# Shaping a Minibinder Against an Oligoflexus Heme Oxygenase

The target was a biliverdin-producing heme oxygenase from Oligoflexus, possibly a single domain of the protein. Its binding site lay across several helices, where nonpolar side chains sat among charged ones. The binder was a helical protein of 64 residues.

Target sequence: MHPSLTTANTQGTLAKTGPSGSFAEDLMILQRLRTETRPHHDRLDNHPLMVQLMSPAVSRPLYESILKKFLGFYQSVEPHLAAFDHWPSLDINLKEKLKTPSLLRDLSSLNVMAKDIPSSPAPDWIHDEASAMGNFYVMEGSTLGGQIITRHVASRLHLSPDNGLAFFSSYGDAVGVRWKETRDALVRFAEQSHAEDVMIESAKKTFEALATWLDKN

Starting binder: MDEVDELIKIAIKNDLSPEDVFDILEEFFDFAAKTNDKEAIEKKAKSLIKKVIKRKKERNLKKK

Co-folded model of the target and the binder:
């Protein structure tokens, strides 16, 4: 099938897509995201709170403080993802991907009052669909590592997905399938929009914003 | 995908870092995106499972 469903925005279309494109899937955006955000990802992983979270000495108060920070970040960011309507065209049900509800459930399970938890500053780098997709990459990519965090914290603090670990255990056994859905959406969006640079810059800003937020008291 | 679920379970069991899990799954997904050969995909998953187990063994030797 050769329908030019893609249209040139500035020049005549050169877009060619075939029905057999499963072998020709262009993964360039995923490779660029992974490579170009690696330093930002490493900075977050090496943040003192994240290091302490994964240490043998992790404590209930430390874990609770990290959940509060994550709630503040996700509740600030996620409404700005929800403001866009491109998600169904990419086979994404965004409502099922939002994590603010899981963070609220976790804090409730831990008897932590959520109503006065500060939100991070408004995400001024999320201003269009491409920047929303870059942010989405970071938020969804973190769910893979979350499975490791879940095992560690469950063991050390005697918690479970139903009791304090809903956020880090996002998607449970479906985490791999959900990540594949995100990968496919990112590839299709990049192919349609040609906005890879915006997607990558937004992913970088997302990592930076979270790390900066974790620095605050 | 059953192969992805197995990879994740093995990675968790073997205490891989979050970054290592991400990298191993990305390696699998990159491979799986380039082929429809189901046997090759299964073989790749088994190879990555062995890689996870080997990496754990090497870390244990280094810890002393």

Binder helices 1 and 2 faced the target's I148, L144 and W179, a surface bordered by R34, R38, R151 and R183. All structures and outcomes here were computed, not measured. Each design was built from, and compared with, the best so far, called the working design. Edits always name binder residues, and their contact partners belong to the target.

## 1. D5R, E19D and F29R

D5, in helix 1, grazed D173. In helix 2, E19 formed a salt bridge with R38, and F29 rested against W179, K180 and R183. The design was a far poorer predicted binder, with no reliable placement on the target. An arginine at 29 may have been repelled by K180 and R183, though any of the edits could have contributed.

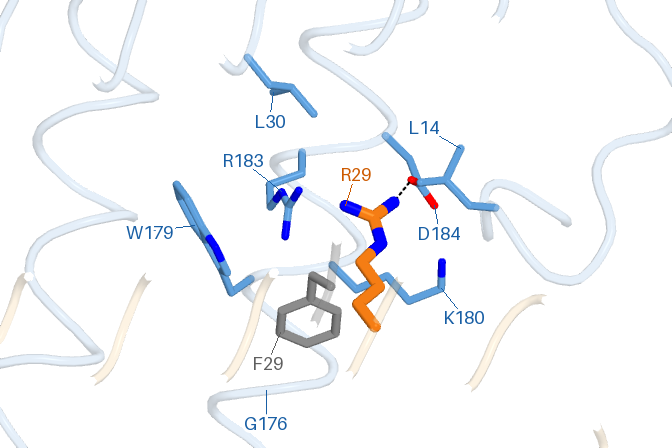
F29R near the target's W179, K180 and R183, with the old side chain gray, the new one orange and target residues blue. Dashes in these pictures mark polar contacts in a single prediction; only those that persist from model to model count as bonds in the text.

## 2. K13R, D15R and F29K

K13 in helix 1 and D15 in the following loop lay at the fringe of R151, while F29 met W179, K180 and R183. Together the edits were predicted to diminish binding sharply. No dependable complex emerged, plausibly because positive charge had again been added beside basic target residues.

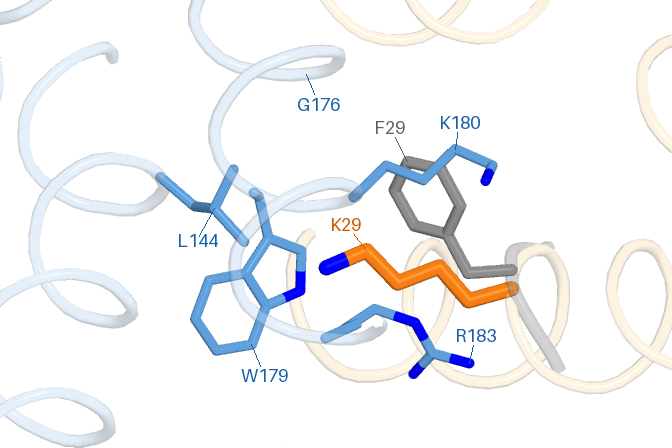
F29K near the target's W179, K180 and R183, with the variant overlaid on the earlier pose.

## 3. L16N

L16, in the loop between helices 1 and 2, made only glancing contact with I148. Its replacement brought a large predicted loss, and the binder found no settled position. So small a contact hardly explained this; the leucine may instead have supported the binder's own fold.

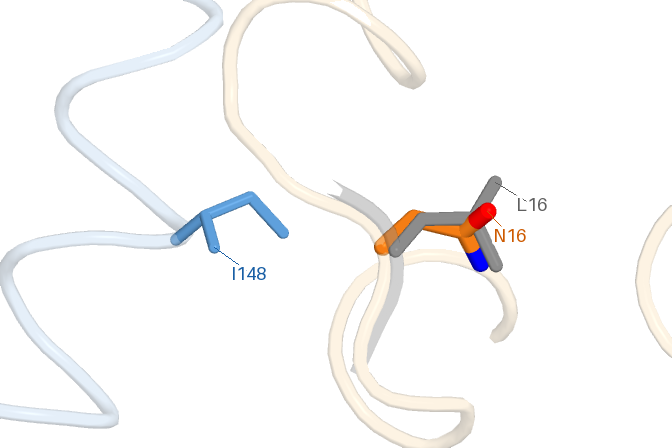
L16N beside the target's I148, with the variant overlaid on the earlier pose.

## 4. V21K

V21, in helix 2, sat against I148. The lysine design scored below the working design. K21 still reached I148, but the binder adopted a different pose, suggesting that a long, charged side chain suited this nonpolar patch less well than compact valine.

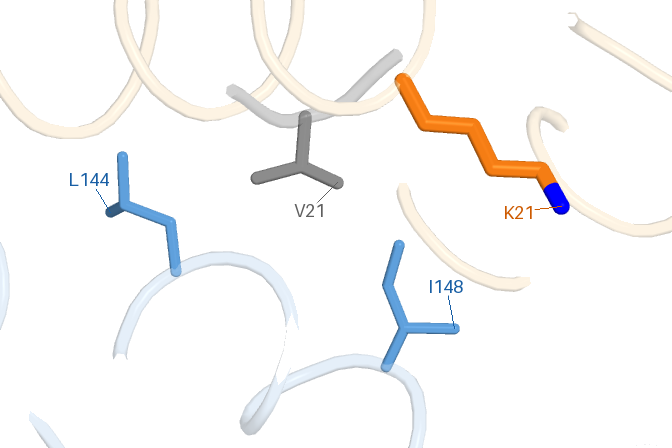
V21K with the target's L144 and I148.

## 5. E19D, F22L and L25I

Along helix 2, E19 paired with R38, F22 lay against R34, L144 and W179, and L25 touched L144. The design was a much poorer predicted binder. D19 kept the salt bridge and added a hydrogen bond to H41, but L22 and I25 only brushed the target, and the pose shifted. Looser nonpolar packing was a likely cause, although no edit was isolated.

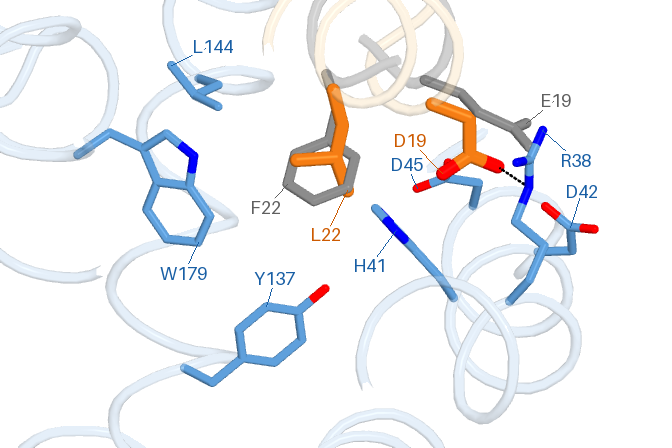
E19D and F22L among the target's R38, H41, L144 and W179.

## 6. I12L

I12, in helix 1, contacted Q147, I148 and R151, and its backbone formed a hydrogen bond with R151. The edit was predicted to boost binding, and this became the working design.

L12 lay against I148, R151 and H152 in a shifted pose. The binder's I8 gained contact with I148 and R151, and P18 with D45, while E26 lost its contact with R34 and its hydrogen bond to W179. Leucine branches farther from the backbone than isoleucine, which may have let helix 1 settle more closely.

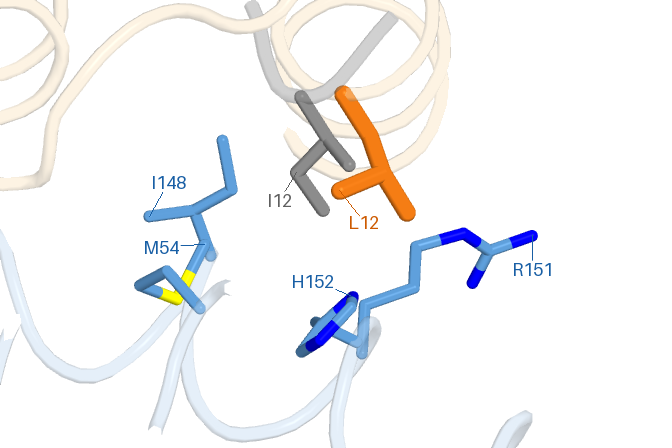
I12L near the target's I148, R151 and H152, with the old binder overlaid on the new pose.

## 7. I8V

I8, in helix 1, now rested on Q147, I148 and R151. With valine, the design scored about level with the working design and was not kept. V8 retained the same partners, so the extra methyl group appeared dispensable.

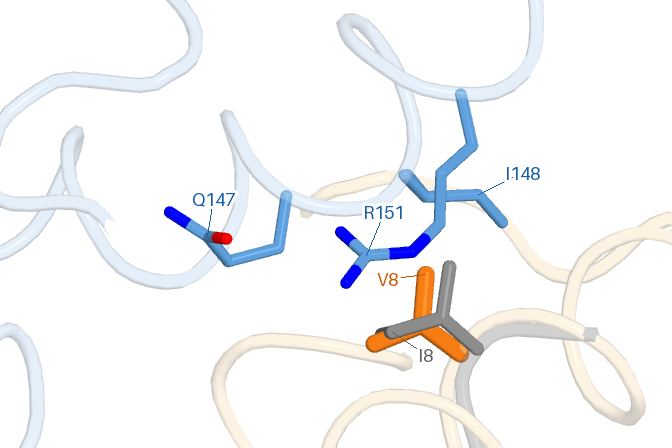
I8V with the target's Q147, I148 and R151.

## 8. I8V, E26D and V52A

I8 met Q147, I148 and R151, E26 in helix 2 leaned on W179, and V52 in helix 3 had no lasting target contact. The combination was a better predicted binder, and all three edits passed into the working design.

D26 formed salt bridges with R34 and R183 and a hydrogen bond to W179; V8 kept the same partners, and A52 stayed clear. The shorter acid probably placed its carboxylate better between the arginines. I8V alone had been neutral, but E26D was never separated from V52A, so the credit remained uncertain.

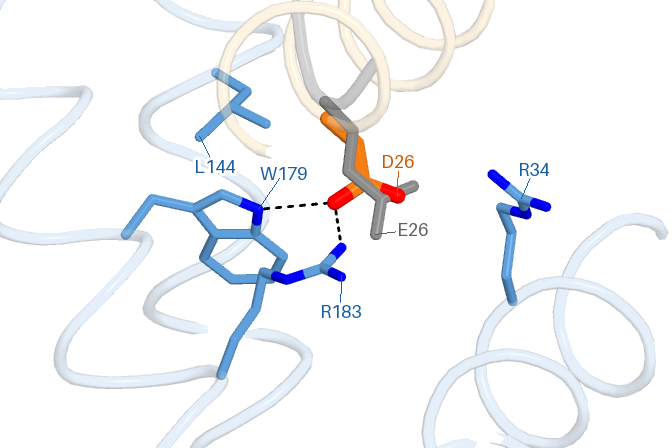
E26D with the target's R34, L144, W179 and R183.

## 9. L16T

The loop residue L16 still only skimmed I148. With threonine, the design scored far below the working design. T16 touched I148 just as lightly, while the binder's K9 lost contact with R151. As with asparagine, a smaller polar residue may have failed to hold helices 1 and 2 in register.

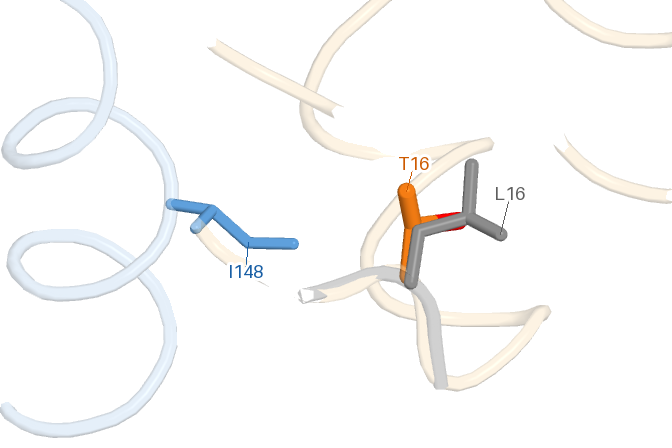
L16T beside the target's I148.

## 10. L12G, L16R and E19F

L12 lay against I148, R151 and H152, and L16 grazed I148. E19 paired with R38, touched H41 and D42, and made hydrogen bonds involving the backbone at D42 and D45. The predicted loss was large, and no trustworthy pose remained. Losing a packing side chain, charging the loop and removing a salt bridge could each have contributed.

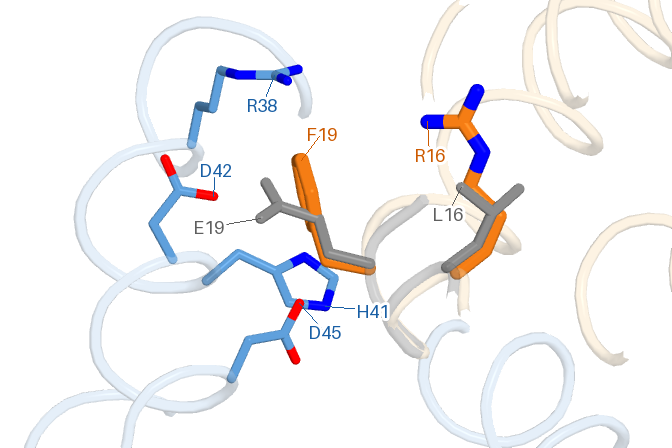
E19F and L16R, shown with the target's R38, H41, D42 and D45.

## 11. K9F, A11M and E19D

In helix 1, K9 rested on R151 and A11 skimmed I148; in helix 2, E19 engaged R38, H41, D42 and D45. The edits were predicted to diminish binding greatly. F9 made no lasting contact, and M11 added none. D19 kept the R38 salt bridge and bonded to H41 but lost the backbone hydrogen bonds, and the binder's P18 left M54. These scattered losses singled out no one edit.

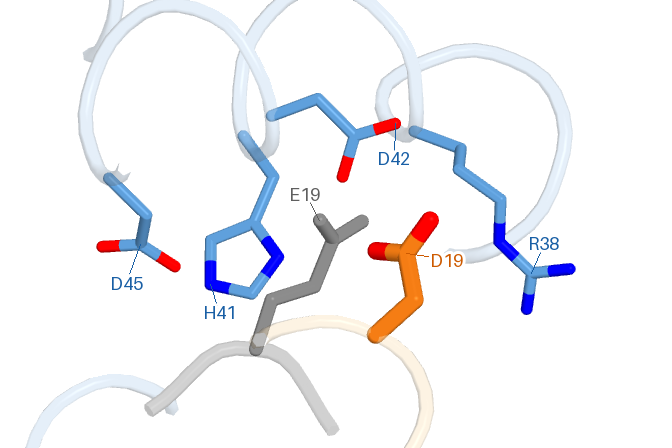
E19D with the target's R38, H41, D42 and D45.

## 12. L12T, F22L and F29W

L12 met I148, R151 and H152. F22 nestled among H41, Y137, G141, L144 and W179, while F29 now lay over V175 and G176. The design was a far poorer predicted binder and could not be placed with confidence. Leucine may have underfilled the pocket at 22, though a polar residue at 12 or a larger ring at 29 could also have been responsible.

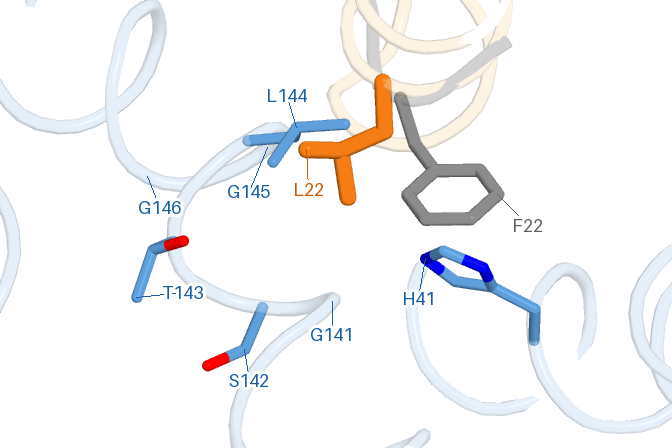
F22L near the target's H41, G141 and L144, with the variant overlaid on the earlier pose.

## 13. V8A, K9V and F29N

V8 touched Q147, I148 and R151, K9 lay along R151, and F29 covered V175 and G176. The design scored well below the working design, by a large margin, and had no reliable pose. Every edit shortened a contacting side chain, so the combined loss of packing surface was a plausible cause.

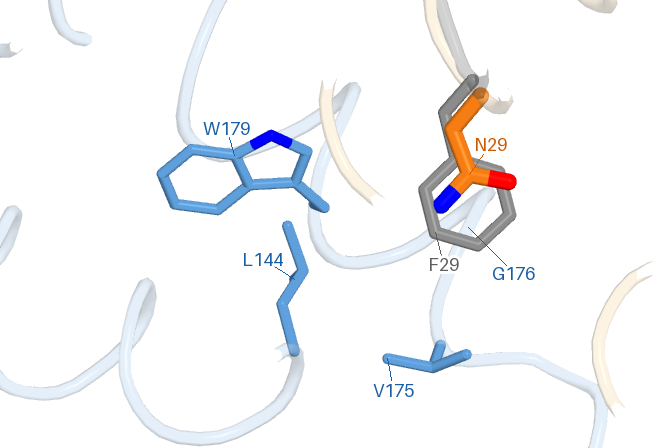
F29N near the target's V175, G176 and W179, with the variant overlaid on the earlier pose.

## 14. D23E

D23, in helix 2, formed a salt bridge with R38. Lengthening it left predicted binding essentially unchanged, and the working design stood. E23 kept the bridge, while the binder's F29 gained L144, P18 lost M54 and E19 lost contact with D42. The flexible arginine could apparently accommodate either acid.

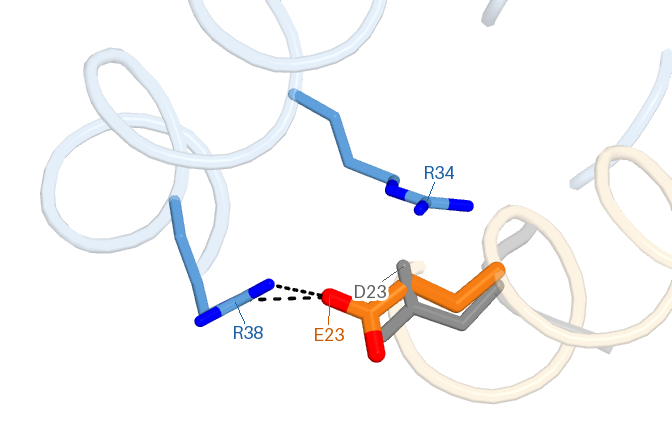
D23E with the target's R34 and R38.

## 15. L12P

L12, in helix 1, lay against I148, R151 and H152. Proline produced a large predicted loss. P12 retained only I148, and the binder's L25 lost Q147. Proline lacks both leucine's reach and a backbone amide hydrogen, so it probably reduced packing and disturbed the helix.

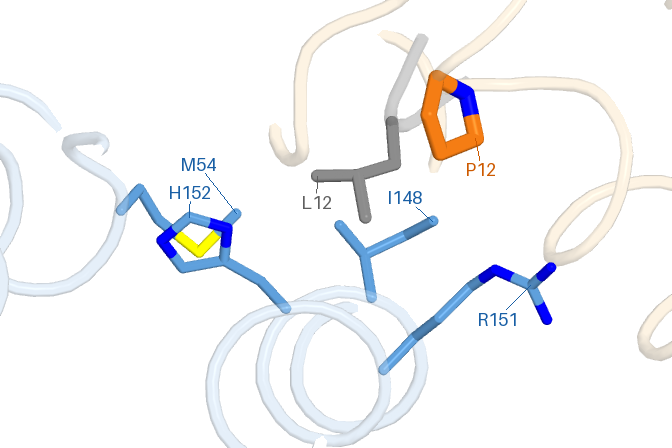
L12P with the target's M54, I148, R151 and H152.

## 16. E19S, A40I and K64Q

E19 paired with R38 but also sat near the like charges of D42 and D45. Neither A40 in helix 3 nor the terminal K64 held any steady target contact. The design scored on a par with the working design and was not adopted.

S19 formed hydrogen bonds with R38, D42 and D45, and the binder's D20 took up a salt bridge with R38; I40 and Q64 remained clear. New bonds and reduced repulsion may have offset the lost glutamate pairing.

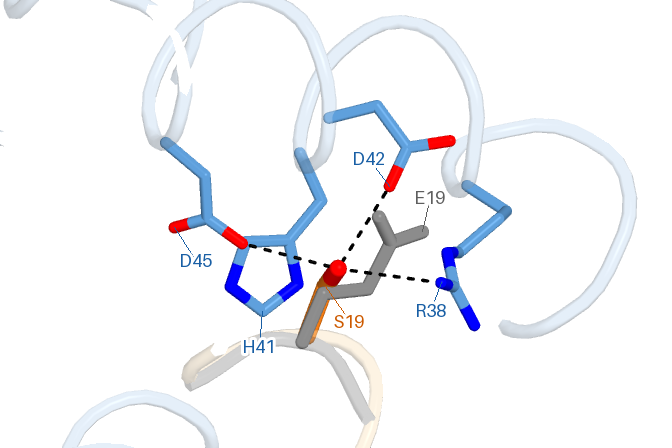
E19S with the target's R38, H41, D42 and D45.

## What the predictions favored

Design 8 was the best overall, carrying I8V, I12L, E26D and V52A. It was a far better predicted binder than the start, with a confidently modelled interface.

Final binder: MDEVDELVKIALKNDLSPEDVFDILDEFFDFAAKTNDKEAIEKKAKSLIKKAIKRKKERNLKKK

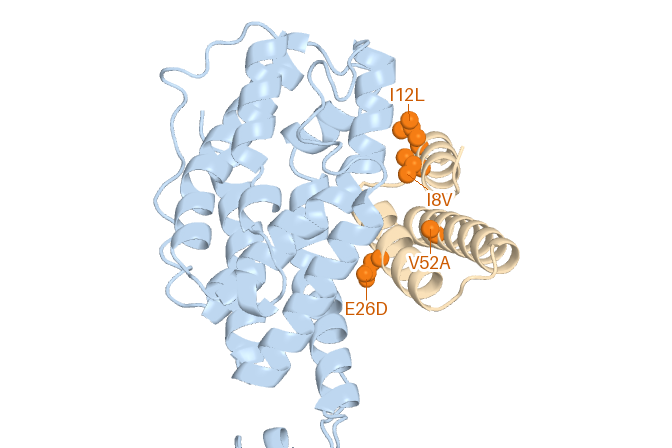
The final complex, with the target pale blue, the binder pale orange and side chains differing from the start shown as orange spheres.

The predictions favored a nonpolar binder face over the target's I148, L144 and W179. Leucine was preferred at binder position 12, isoleucine or valine served at 8, and valine outperformed lysine at 21. P18, F22, L25 and F29 completed this face, although the last three were changed only alongside other edits. Leucine at 16 mattered despite its slight contact.

Around that face, the predictions favored acids opposite the target's arginines: aspartate at 26 between R34 and R183, either acid at 23 facing R38, and D30 beside R183. Position 19 accommodated glutamate or, in one combined design, serine.

The clearest things to avoid were proline at 12, polar residues at 16 and lysine at 21. On the weaker evidence of combined edits, the predictions also disfavored aspartate at 19, shrinking the ring at 22, replacing F29 and adding positive charge near the target's basic rim.